The target is a DUF4145 domain-containing protein from Brevundimonas vesicularis: MQLTALSKEGYSVPNGKWTLAEFWPAASAPRVPEFLPQTVERSFVQGETNLGLHDHDEAAATMFRRALDLALKDRFPDLKGDLNKKIIKLAQDHVIPQSLADWAHEVRVIGNDGAHDLEGCTHEDAVAARDFVDAVLRYLFSLPGMIEARRLAD

The starting binder is a nanobody: EVQLVESGGGLVEAGGSLRLSCVASGLTLSYHNNAWFRQVPGQEREFVSHIDALGGTTYYADSVKGRFTISRDNAKNAMYLQMNELKPDDTAVYYCAAGTYFLGPGGSPSGYAFWGQGTQVTVSS

Modelled complex:
């Protein structure tokens, strides 16, 4: 049964673009929002991997920002502007809560007006980017995907 | 300020057709899931049809499947319900709904934040 390859434990399955052949240790496996487009998931996993490495905070923040940029481009292909402007417009259009958009302004590598300065990127900056991007991806993809899966089971 | 405005309702003989329109302002319909509901006075709103955000996957209540078609024109920020083979049981006020990316279970009104005022459809026997 090919559908039995849909693991409930949240790791990739052999019949998709992911495999469990390189099983990660269960206690330290990265947590990744579910129901992401493959390119978004890949970039998020790269962010998590770099976040766990010494002196890789700039790379981690870059990968998390890229995951979000890819997600918005995938989900809203006609939405224009830099990342920050897209987030503002999504809140104005009632797609995401205003509180989530307000949070974006407090995350340095996401920033107002879409500019970012990676000079002096700290681990704290990279973690803030990860937490924010994780929340947005769950709101836009994971929660809708779980609800859709429930609807199809009926 | 969000507004959804329905039009196209009216009186039609059984077996006839109508096309309902819903035009949105203050909201980009394609960024949200959109739906048509209908209501007979004294009853709860009944799910009719749903079109998903972006991808445009459509769903229909069993009572209308094969007779009704939902569509969306993103350039006009409008949604439509083509209603064919109308029956007296289709008589109701029809509402368009939208306004949340995150949906509750498919046919629930609680999944939608914004609603139109409704348009009456009356099907005579």
């Amino acid at each position: 049964m090919q559908l039995t390859a849909l693991s409930k434990e949240g790791y990739s399955v052999p019949n998709g673009k992911w495999t469990l052949a390189e099983f990660w240790p269960a206690a330290s496996a990265p947590r990744v929002p579910e129901f992401l487009p493959q390119t978004v998931e890949r970039s998020f996993v790269q962010g998590e991997t770099n976040l766990g490495l010494h002196d890789h905070d700039e790379a981690a923040a870059t990968m998390f920002r890229r995951a979000l940029d890819l997600a918005l481009k995938d989900r809203f292909p006609d939405l224009k502007g830099d990342l920050n402007k897209k987030i503002i417009k999504l809140a104005q259009d009632h797609v995401i809560p205003q509180s989530l958009a307000d949070w974006a302004h407090e995350v340095r590598v996401i920033g107002n007006d879409g500019a970012h300065d990676l000079e002096g990127c700290t681990h704290e900056d990279a973690v803030a980017a990860r937490d924010f991007v994780d929340a947005v991806l769950r709101y836009l993809f994971s929660l809708p995907g779980m609800i859709e899966a429930r609807r199809l089971a009926d | 300020e969000v507004q959804l405005v329905e039009s196209g309702g009216g009186l039609v003989e059984a077996g006839g057709s109508l096309r309902l329109s819903c035009v949105a302002s203050g909201l980009t319909l394609s960024y949200h899931n959109n739906a048509w509901f209908r209501q007979v006075p004294g009853q709860e709103r009944e799910f009719v049809s749903h079109i998903d955000a972006l991808g445009g996957t459509t769903y229909y209540a069993d009572s209308v499947k094969g007779r009704f078609t939902i569509s969306r024109d993103n350039a006009k920020n409008a949604m439509y319900l083509q209603m064919n083979e109308l029956k007296p049981d289709d008589t109701a006020v029809y509402y368009c709904a939208a306004g949340t990316y995150f949906l509750g279970p498919g046919g629930s009104p609680s999944g939608y934040a914004f609603w139109g005022q409704g348009t009456q459809v009356t099907v005579s026997s």

The site is mostly helical. On one side, target R75 and F76 lie near D93, H94 and V95. On the other, target Y139, L140, L143, P144 and I147 offer a hydrophobic surface beside the charged E148 and R151.

Below, target residues are labelled as such, and all others are the nanobody's. Numbering is sequential along each chain, not an antibody scheme. Each variant is built on, and compared with, the best design so far, called the reference. All structures and binding effects here come from computation rather than measurement.

## Variant 1: L27V+L54N+Y59S

L27 in CDR1 grazes target D93 and H94. In CDR2, L54 rests against target R75 and P77, and Y59 hydrogen-bonds to target E148.

The modelled interaction is about the same, so the starting design remains the reference. N54 only brushes target R75, S59 has no steady partner, and V27 stays peripheral. The lost contacts seem to contribute little in this background.

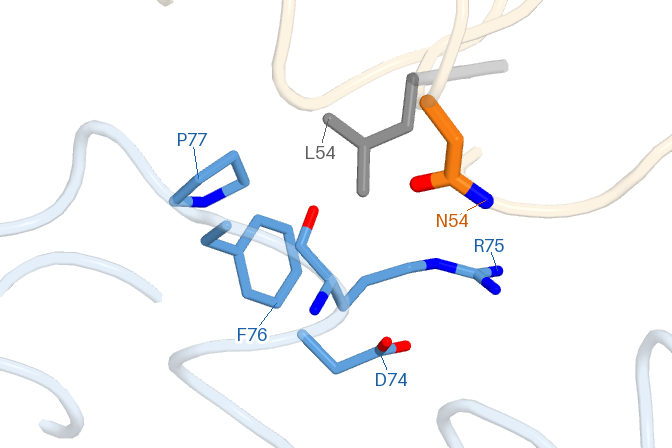
L54N, with the old side chain gray, the new one orange, and target D74, R75, F76 and P77 blue. These views use one predicted model apiece and draw its polar contacts as dashes; the text counts only contacts that most of the models share.

## Variant 2: H32L+H50Q+F114Q

H32 in CDR1 hydrogen-bonds to the backbone of target D93 and lies against target H94 and V95. H50 in CDR2 skims target R151, while F114 in CDR3 leans on target H94.

The modelled interaction gets weaker, and the changes are dropped. No reliable pose emerges. Leucine cannot make histidine's side-chain hydrogen bond, but any of the three changes could be responsible.

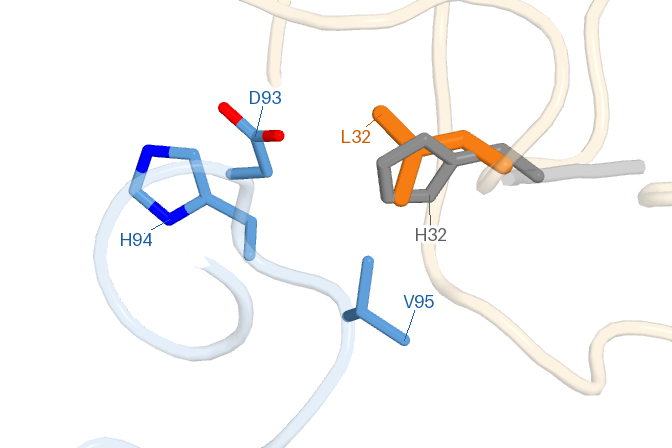
H32L beside target D93, H94 and V95.

## Variant 3: H32I

This time H32, with its bond to the target D93 backbone, is replaced alone.

The modelled interaction becomes much weaker, and the nanobody cannot be placed with confidence. Hydrophobic bulk is apparently no substitute for a flat ring that can both pack and hydrogen-bond. H32 stays.

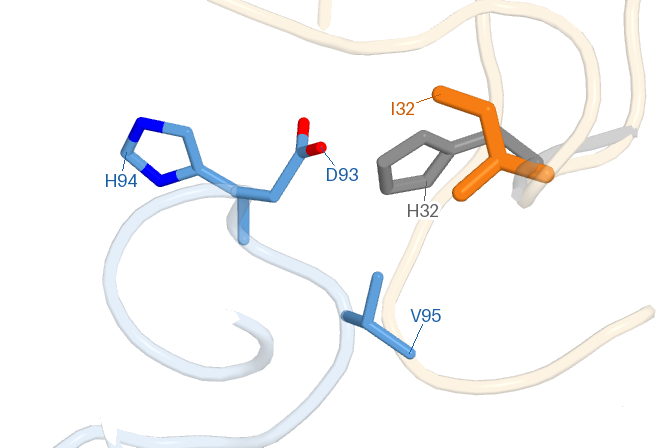
H32I laid onto the reference pose, with target D93, H94 and V95.

## Variant 4: H32Y+L54F+F114H

Tyrosine replaces H32 against target D93 to V95. L54, on target R75 and P77, and F114, on target H94, change with it.

The result is a much weaker modelled interaction with no dependable pose, so nothing is kept. Tyrosine may be too long to reproduce histidine's bond, though this variant cannot separate the three changes.

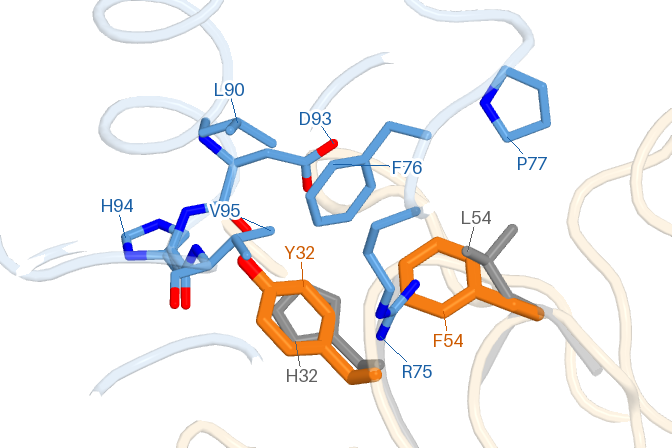
L54F+H32Y laid onto the reference pose, near target R75, F76, P77, L90 and D93 to V95.

## Variant 5: D52K+Y101I+F102L

D52 in CDR2 forms a salt bridge with target R151 but sits near the like-charged target E148. In CDR3, Y101 contacts target R75, L140 and P144, hydrogen-bonding to the first two, and F102 covers target L143 and I147.

The modelled interaction gets stronger, making this the reference. I101 nestles against target R75, V95, Y139 and L140, and L102 against target Y139, L143 and P144. The G104 backbone bonds to target R151, although K52 has no steady contact and Y59 loses its bond. Aliphatic side chains may fit this hydrophobic surface better, or removing the repulsion may help.

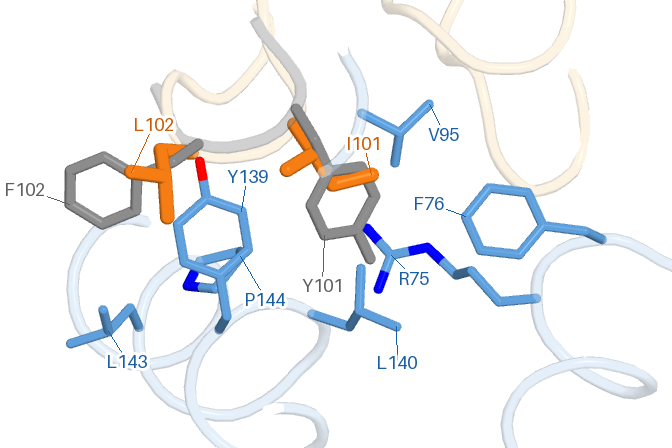
Y101I+F102L among target R75, F76, V95, Y139, L140, L143 and P144.

## Variant 6: G106I

G106 in CDR3 makes no lasting contact with the target.

Isoleucine leaves the modelled interaction essentially unchanged and is not kept. It reaches target R151, but I101 comes off target R75, so gain and loss may cancel.

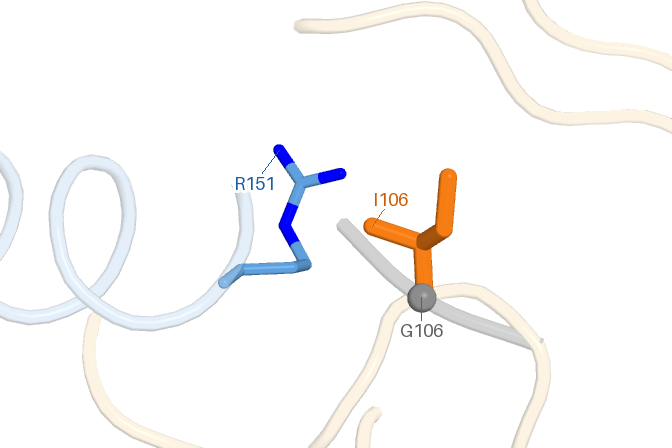
G106I by target R151, with the old binder laid onto the new pose.

## Variant 7: L54F

In the reference, L54 rests only on target R75.

With phenylalanine, the modelled interaction strengthens, and the change carries forward. The ring spans target R75 and F76, probably burying more surface. CDR3 also adjusts: I101 trades target R75 for P144, and P105 meets target R151 as G104's bond is lost. This suggests that L54F was not the problem in variant 4.

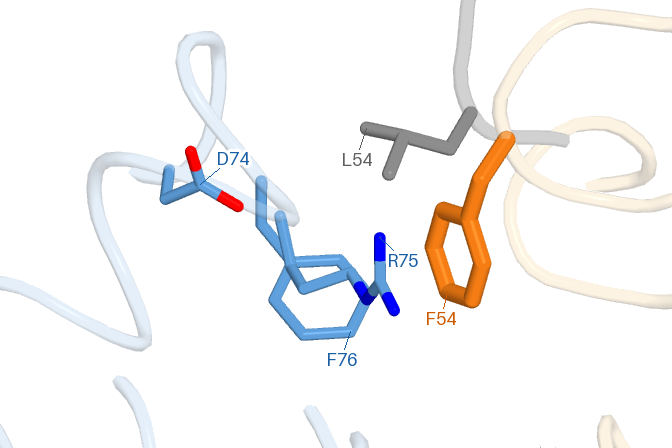
L54F next to target D74, R75 and F76.

## Variant 8: H32F+I101P+A113I

H32 still bonds to target D93, I101 sits on target Y139, L140 and P144, and A113 in CDR3 has no steady partner.

A much weaker modelled interaction leaves the reference in place. Without a trustworthy pose the cause is uncertain, but phenylalanine lacks histidine's bonding nitrogens, and proline could distort CDR3.

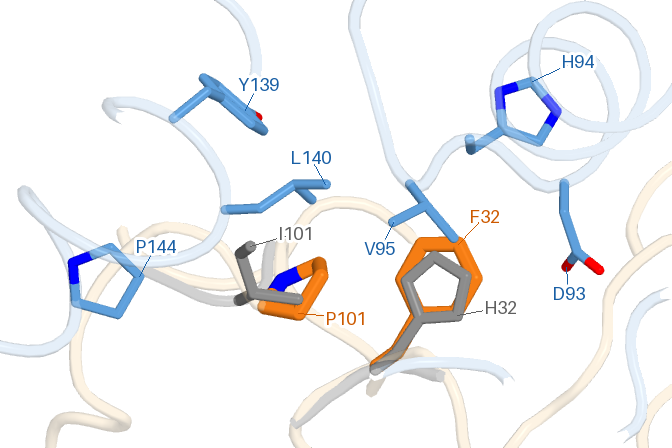
H32F+I101P laid onto the reference pose, with target D93 to V95, Y139, L140 and P144.

## Variant 9: G104L

G104 in CDR3 only skims target I147 and R151.

The modelled interaction grows stronger, and L104 joins the reference. Leucine packs against both residues, plausibly filling space that glycine left empty, since even arginine offers a nonpolar stem. Y59 also gains contact with target R151 and L102 with target I147, while Y31 loses its packing against target D93.

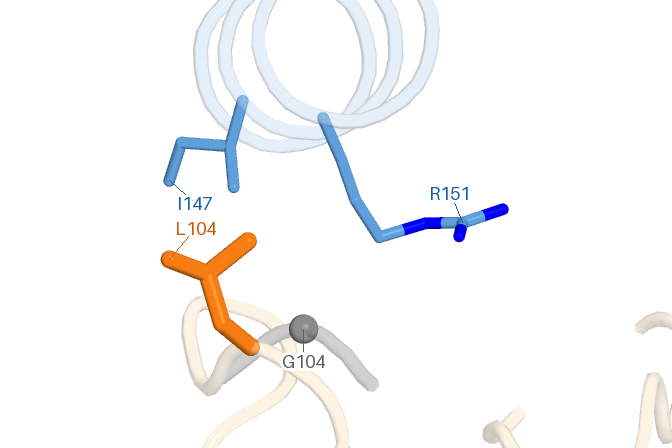
G104L with target I147 and R151.

## Variant 10: T100S+P105D+G106I

All three positions are in CDR3. T100 brushes target Y139, P105 lies against target R151, and G106 has no stable contact.

Together the changes make the modelled interaction stronger, and all are kept. S100 remains marginal and D105 has no steady partner, but I106 packs against target R151. The L104 backbone bonds to that arginine, though K52's like charge is now close to it and L102 leaves target I147. The loop may sit better overall, but no single change earns the credit, and G106I alone made little difference earlier.

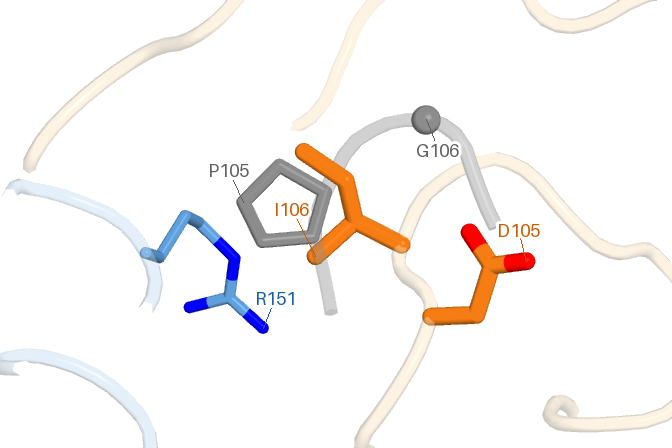
P105D+G106I near target R151, with the old binder laid onto the new pose.

## Variant 11: G26D+Y31N+T57V

In CDR1, G26 grazes target Q92 and H94, and Y31 now covers target F76, L90, D93 and V95. T57 in CDR2 just reaches target E148.

The modelled interaction holds about level, and the reference stands. N31 keeps target F76 and V95 and adds a hydrogen bond to target D93, perhaps offsetting the lost packing. L27 settles on target H94, while D26 and V57 remain peripheral.

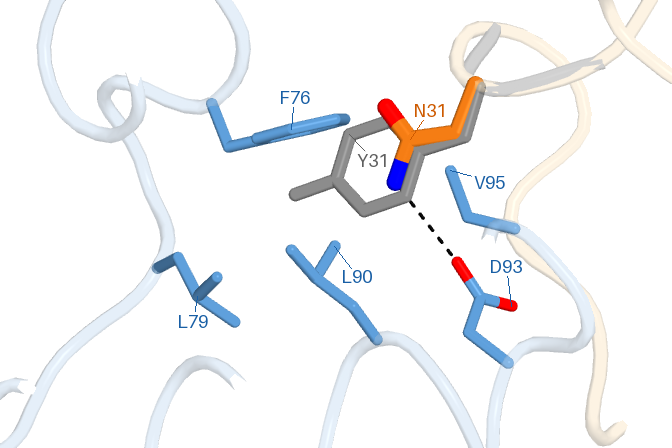
Y31N among target F76, L79, L90, D93 and V95.

## Variant 12: Y31I+L102V+I106F

Y31 contacts target F76, L90, D93 and V95. L102 touches target Y139, L143 and P144, and I106 touches target R151.

Here the modelled interaction weakens, and the variant is set aside. V102 and F106 keep the same partners, and S100 even gains a bond to target Y139. I31, however, loses target L90 and D93 without asparagine's compensating bond. That may explain the result, as might a poorer fit at 102 or 106.

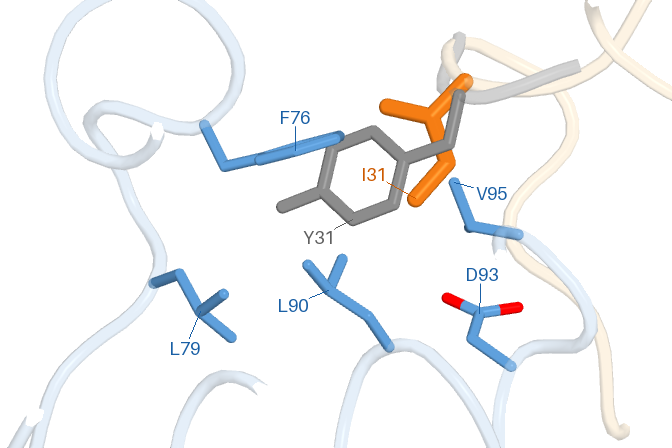
Y31I among target F76, L79, L90, D93 and V95.

## Variant 13: S100A

S100 makes only glancing contact with target Y139.

Removing its hydroxyl makes the modelled interaction weaker, so serine stays. Alanine's contact is similarly slight and does not explain this. The L104 backbone loses its bond to target R151, hinting that serine helps shape the loop.

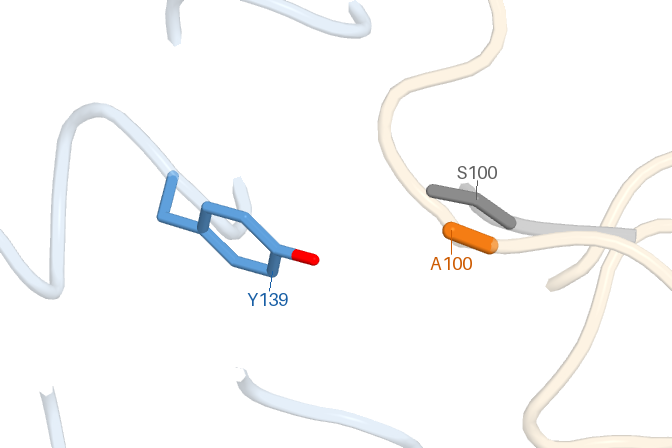
S100A beside target Y139.

## Variant 14: I106P

I106 leans on target R151.

Little happens to the modelled interaction, and the reference keeps isoleucine. Proline also packs against that arginine, although Y59 no longer does. The position seems to tolerate different nonpolar shapes.

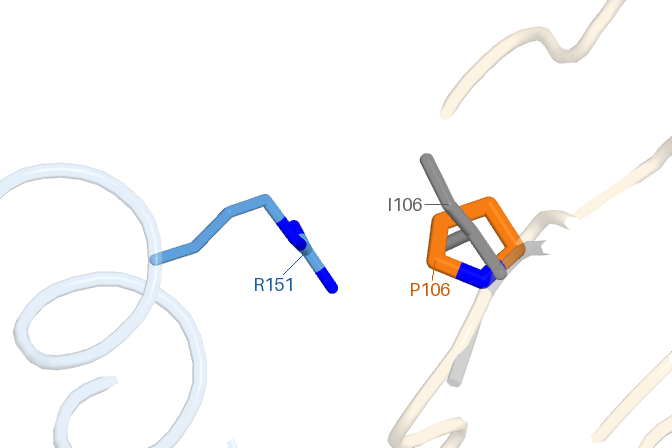
I106P beside target R151.

## Variant 15: K52D+I101P+L103V

K52 now forms a salt bridge with target E148 while lying near target R151. I101 rests on target Y139, L140 and P144, and L103 in CDR3 brushes target I147 and R151.

The modelled interaction gets much weaker, and the changes are discarded. P101 largely leaves the hydrophobic surface. D52 pairs with target R151 but faces the like-charged target E148, which loses its bond to Y59. New contacts, from the V103 backbone to target R151 and from L104 to target R150, do not compensate. Lost packing and charge repulsion are both plausible causes.

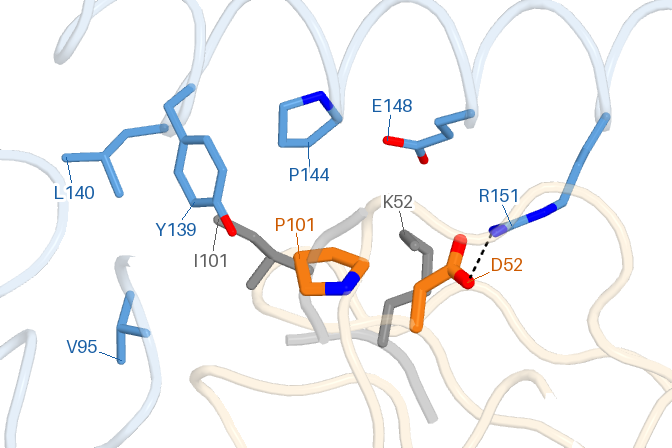
I101P+K52D with target V95, Y139, L140, P144, E148 and R151.

## The resulting design

Variant 10 is the best overall, with a modelled interaction much stronger than the start and a confidently predicted interface. It carries D52K+L54F+T100S+Y101I+F102L+G104L+P105D+G106I.

Its sequence is: EVQLVESGGGLVEAGGSLRLSCVASGLTLSYHNNAWFRQVPGQEREFVSHIKAFGGTTYYADSVKGRFTISRDNAKNAMYLQMNELKPDDTAVYYCAAGSILLLDIGSPSGYAFWGQGTQVTVSS

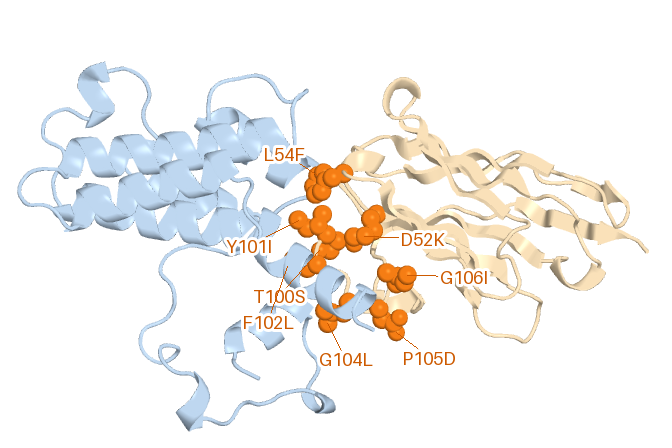
The final complex, with the target pale blue, the binder pale orange, and side chains that differ from the start as orange spheres.

## What the predictions favor

Around target D93 to V95, the predictions favor hydrogen bonding combined with packing. H32 appears central, accompanied by T28 bonding to target D93 and F114 against target H94. Position 31 accepts tyrosine or asparagine, and an aromatic ring at 54 suits target R75 and F76.

Along target Y139 to I147, they favor aliphatic side chains at 101, 102 and 104, although only 104 was tested alone. Target R151 accepts nonpolar packing from 106 and a backbone bond from 104, while K52 and Y59 complement target E148.

The predictions argue against replacing H32 or removing the hydroxyl at 100. With less certainty, because these changes came in combinations, they also disfavor proline at 101, aspartate at 52 and isoleucine at 31.